The target was a DUF2255 family protein from Aeromicrobium.

Target sequence: MSSENTTLVDEAGRSDEVTISGVGQPPDQVPIWIVKSGNDLYVRSYRGPTGRWYRRVREAGQAMLGIGGRQLEVRVEPVGDHDQAAINAAYVHKYGHYGPAYIGPMTSEDVVSTTLRLVPQ

Starting binder: SAAALRALFRYRETLTERVIQQYHSLSPEEQEELLRRAREEFVRVMRAKGAPSQIIGEEFEYVEELVENN

Every structure and binding outcome here came from prediction, and none was measured.

## Mutant 1: E61A and E64D

With E61A and E64D, predicted recognition of the target deteriorated sharply. On binder helix 3, E61 had lain against target V30, R52 and W53, hydrogen-bonded to the W53 backbone and formed a salt bridge with R56, while E64 paired with target R52. Alanine removed a charge and aspartate shortened a reach, plausibly loosening the hold on this basic patch. The mutant could not be placed reliably.

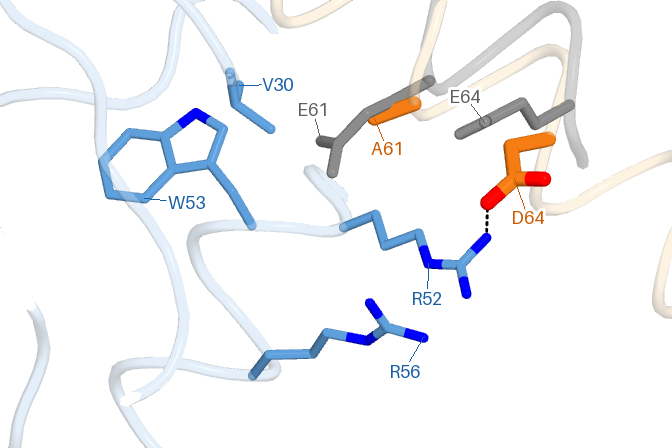
E61A and E64D by target V30, R52, W53 and R56, with old side chains gray, new ones orange and target residues blue. These views use one predicted model apiece and draw its polar contacts as dashes; a bond that most other predictions lack is treated as absent in the text.

## Mutant 2: P52M and E61L

Put simply, P52M and E61L made the modelled binder stick far less tightly. P52, in the loop before helix 3, had nestled against target W33, Y98 and Y102. Methionine lacks proline's compact rigidity, and leucine cannot make E61's polar bonds. No dependable binding mode emerged, and either edit could have been responsible.

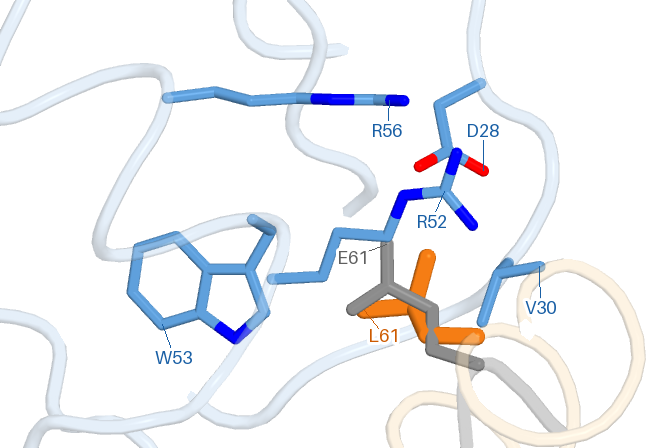
E61L among target D28, V30, R52, W53 and R56.

## Mutant 3: S53D and E65L

S53D and E65L left the binder a much weaker predicted partner than the incumbent, the best design so far. S53, at the start of helix 3, had touched target E17 and P31 and hydrogen-bonded to W33; E65 had paired with target R55. The mutant's position was uncertain, but an aspartate beside target E17 would probably be repelled, and leucine cannot form a salt bridge.

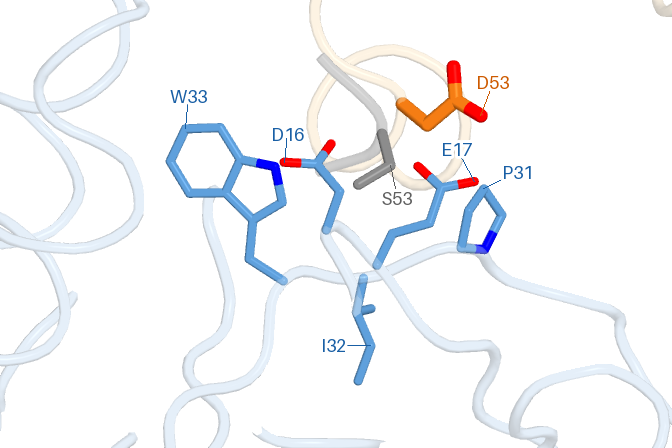
S53D near target D16, E17, P31, I32 and W33.

## Mutant 4: S53D and E58R

The pair S53D and E58R fell far behind the incumbent in predicted binding. Binder E58, in helix 3, had hydrogen-bonded to target S45 and W53 and to the backbone of Y46 and R47. Arginine is bulkier and donates hydrogen bonds where glutamate accepts them, so it probably fitted this site poorly. With S53D also present and no trustworthy complex, the effects could not be separated.

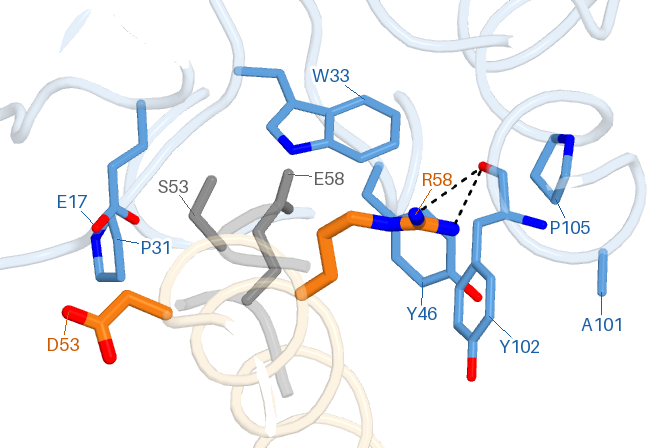
E58R and S53D with target E17, P31, W33, Y46 and Y102.

## Mutant 5: E61D and E68K

The E61D and E68K mutant was predicted to bind far worse. D61 kept its charge but retained only contact with target R52, losing V30, W53 and R56, which suggested that glutamate's length mattered. Farther along helix 3, K68 replaced a salt bridge to target R52 with two positive charges close together.

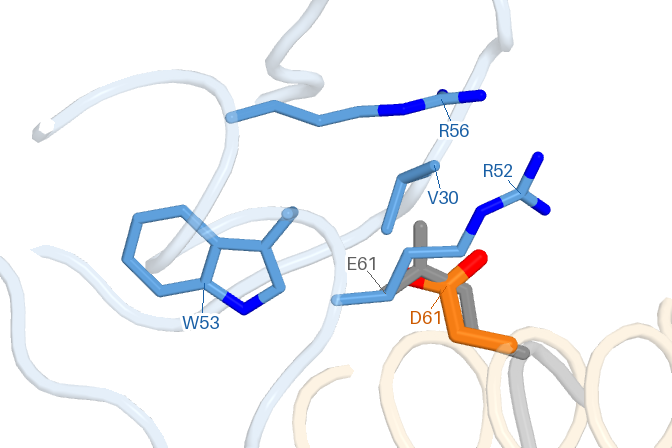
E61D beside target V30, R52, W53 and R56.

## Mutant 6: R47E and E58R

R47E and E58R greatly reduced predicted affinity. The binder's R47, on helix 2, had formed a salt bridge with target E17, which a glutamate would be expected to repel. E58R again removed the carboxylate that had bonded to the target's S45–R47 loop. No convincing docked arrangement was found.

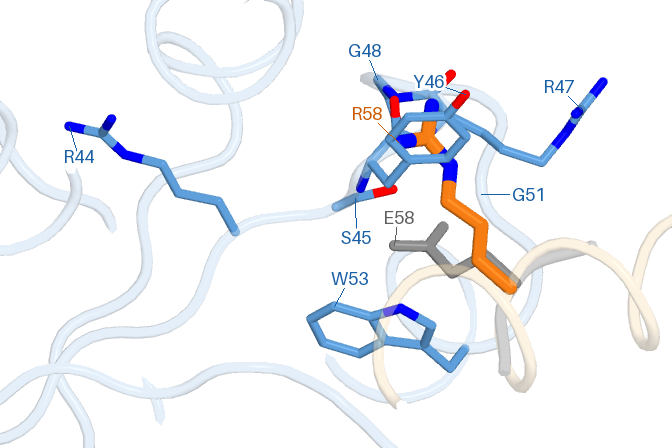
E58R by target S45, Y46, R47 and W53, with the mutant overlaid on the earlier design's pose.

## Mutant 7: A51V

With A51V, predicted recognition improved. This binder loop position only grazed target Y102, before and after. Elsewhere, the backbone of binder S1 gained a hydrogen bond to target Y102, and binder L5 came against target A101. The branched valine may have helped settle helix 1 against the target. The mutant became the incumbent.

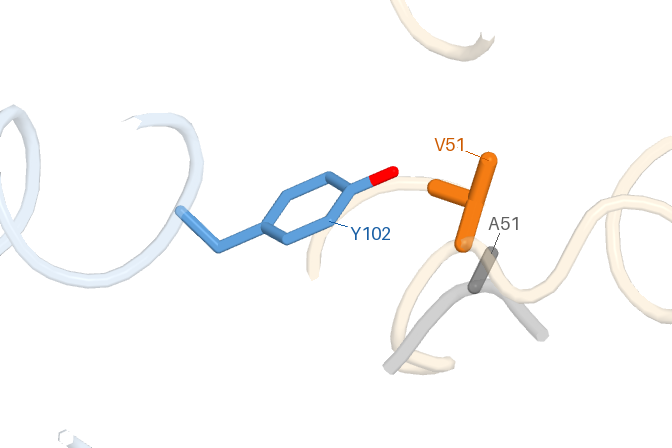
A51V next to target Y102.

## Mutant 8: E58I and Y62L

E58I and Y62L made the modelled binder hold on much less tightly. It bound in a different orientation, with I58 against target W33, Y46 and Y102 and E58's hydrogen bonds gone. Binder Y62 had rested on target R47, which leucine scarcely reached. The new hydrophobic contacts apparently could not replace the original anchoring.

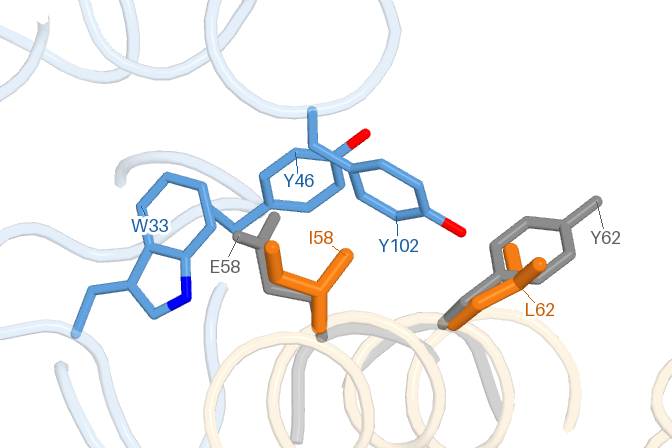
E58I and Y62L with target W33, Y46 and Y102, the old binder overlaid on the new pose.

## Mutant 9: I55Y and E65L

I55Y and E65L left predicted binding about equal to the incumbent's. On helix 3, Y55 kept isoleucine's contacts with target Y46 and Y102 and added a hydrogen bond to the Y102 backbone. L65 gave up the salt bridge to target R55, and neighbouring contacts shifted, including a lost bond from binder E58 to the target R47 backbone. Gains and losses may have cancelled. Neither edit was kept.

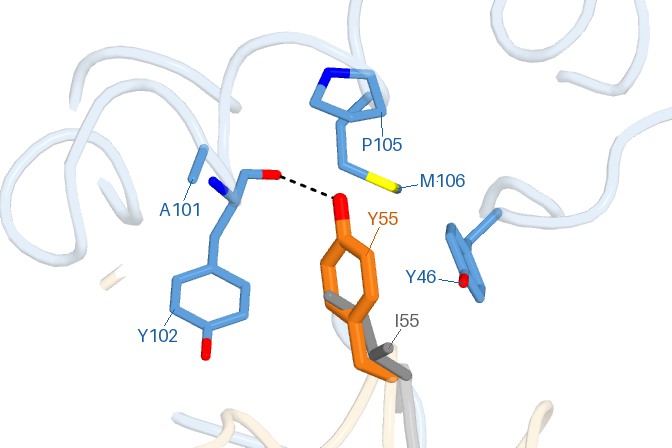
I55Y among target Y46, A101, Y102, P105 and M106.

## Mutant 10: I55F and E58K

The combination of I55F and E58K came out far below the incumbent in predicted binding, with no reliable placement. Since an aromatic ring at binder position 55 had been tolerated in mutant 9, suspicion fell mainly on lysine, which cannot accept the hydrogen bonds that E58 did.

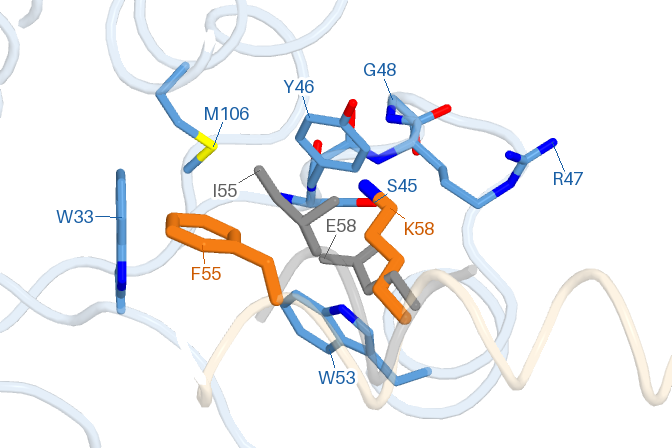
E58K and I55F by target W33, S45, Y46, R47 and W53, with the mutant overlaid on the earlier design's pose.

## Mutant 11: G50L and V51W

The G50L and V51W mutant bound far worse in the prediction. In the binder loop, W51 pressed against target Y102, while L50 made no lasting contact. Despite some gains around target E17 and M106, binder S1 lost its bond to Y102, and binder L5 left A101 and Y102. The bulkier loop may have displaced helix 1, or missed glycine's backbone freedom.

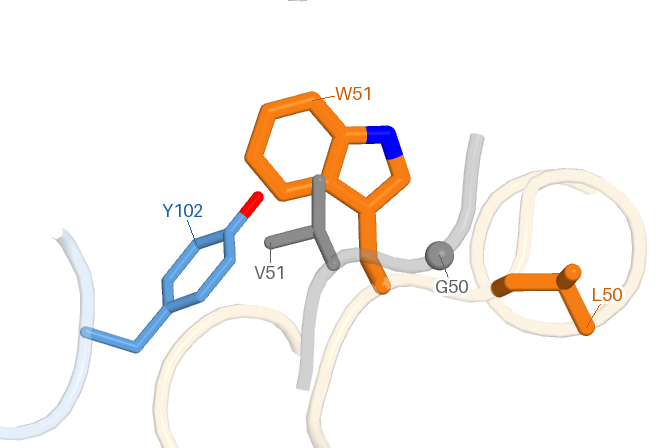
V51W and G50L near target Y102.

## Mutant 12: S53D and I55L

S53D and I55L sharply lowered predicted affinity. Binder L55 still lay against target Y46 and Y102. In the incumbent, S53 hydrogen-bonded to target E17, whereas D53 set a negative charge against it. That repulsion was the likelier cause, consistent with both earlier S53D mutants.

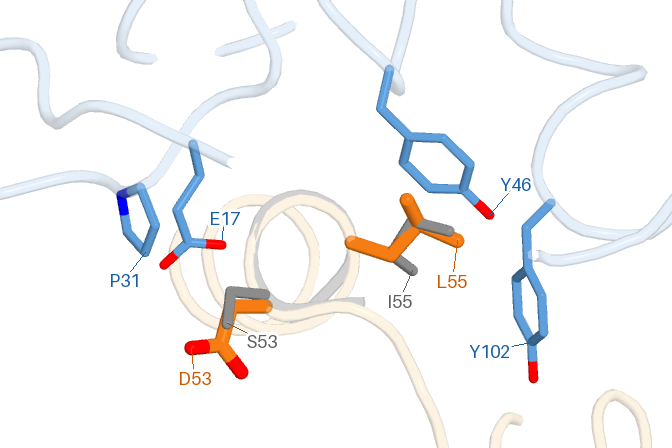
S53D and I55L with target E17, P31, Y46 and Y102.

## Mutant 13: F9H and V45K

With F9H and V45K, predicted recognition improved. F9, on binder helix 1, had only brushed target Y46, and histidine made no persistent contact. Neither did valine or lysine at position 45 on helix 2. The contacts did not explain the gain. Both edits joined A51V in the incumbent.

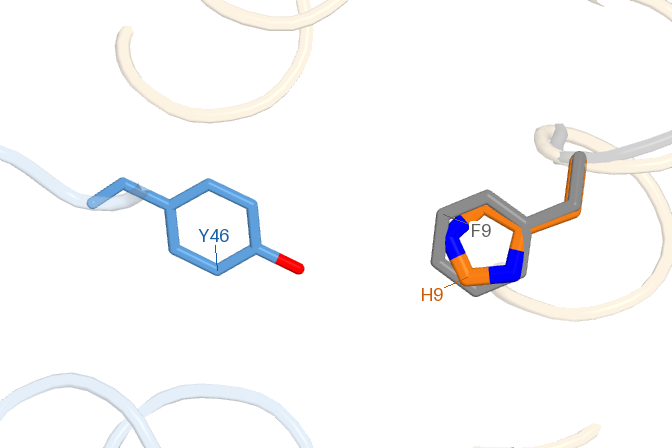
F9H near target Y46.

## Mutant 14: T14L and G57A

T14L and G57A made the modelled binder stick more tightly. On helix 3, A57 sat against target P31, which glycine had hardly touched; position 14, on helix 1, stayed off the interface. Binder E61 gained a salt bridge to target R56 but left V30, and binder Q54 lost its packing against target W33. Both new residues favor helices, so a steadier fold may have helped alongside the added methyl contact. Neither edit was tested alone, and both were carried forward.

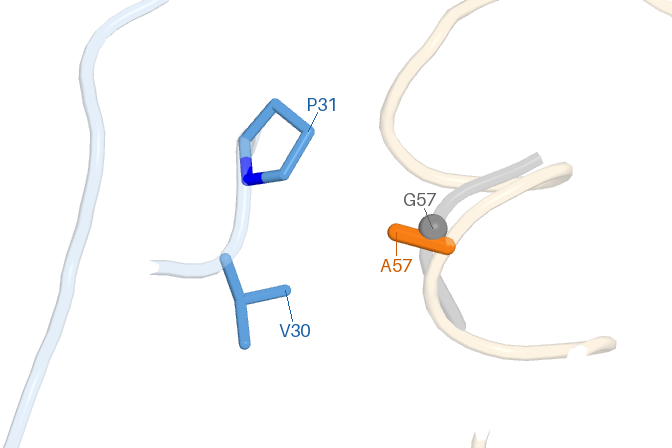
G57A beside target V30 and P31.

## Mutant 15: E58K and E65N

E58K and E65N made the binder far weaker than the incumbent in the prediction, and its position was unresolved. Lysine again removed the acceptor at the target's S45–R47 loop, and neutral asparagine could not keep E65's salt bridge to target R55. Because that bridge had been lost without a net cost in mutant 9, E58K was the stronger suspect.

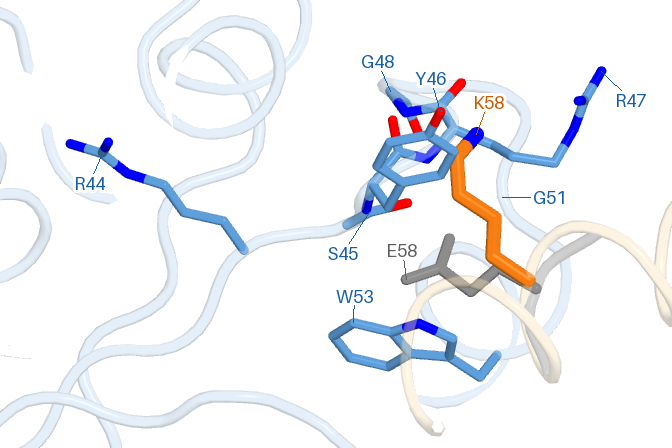
E58K by target S45, Y46, R47 and W53, with the mutant overlaid on the earlier design's pose.

## Mutant 16: Q54L

Q54L trailed the incumbent in predicted binding. Binder Q54, early in helix 3, had touched target I32 and Y46 and hydrogen-bonded to the backbone of W33 and R44. Leucine fitted against target I32, W33 and M106 but could not make those bonds, and binder S53 also lost its bond to target E17. The site appeared to need a polar tip.

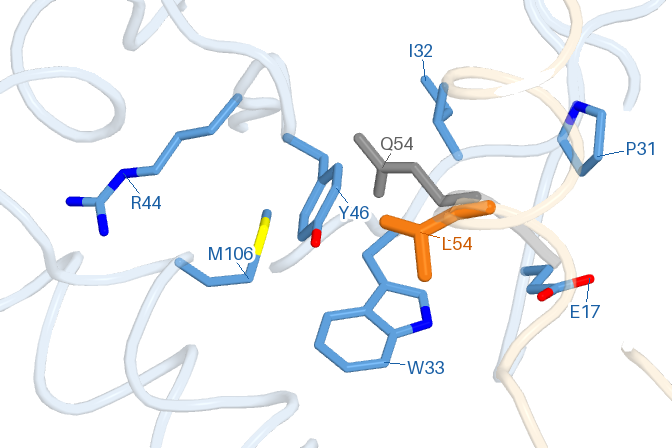
Q54L among target I32, W33, R44, Y46 and M106.

## What the predictions favored

The best design was mutant 14, carrying F9H, T14L, V45K, A51V and G57A. It was predicted to bind far better than the start, with a confidently modelled interface.

Final binder: SAAALRALHRYRELLTERVIQQYHSLSPEEQEELLRRAREEFVRKMRAKGVPSQIIAEEFEYVEELVENN

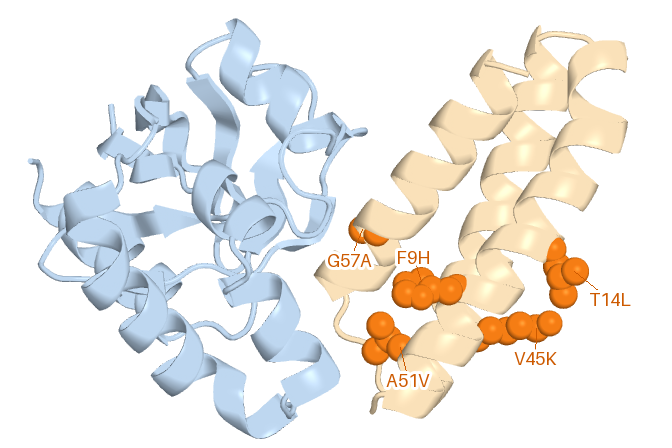
The final complex, with the target pale blue, the binder pale orange and side chains that differ from the start as orange spheres.

The predictions favored an interface carried by binder helix 3 and the loop before it. Q54 and E58 supplied polar groups that bonded to the target backbone. Glutamates at 59, 61, 64, 65 and 68 met target R47, R56, R52 and R55, with E65 apparently the replaceable one among those tested. Every mutant that changed E58 or E61 fared far worse, though always with a second edit.

Near the target's aromatic residues, the favored design kept P52 and a hydrophobic side chain at 55, where tyrosine also appeared acceptable, with a modest valine at 51. Small side chains suited 53 and 57, with serine facing target E17 and alanine on target P31. The predictions argued against an acid at 53, positive charge at 58 or 68, a shortened side chain at 61, bulk at 50 and 51 together, and trading the hydrogen bonds of Q54 or E58 for hydrophobic contact.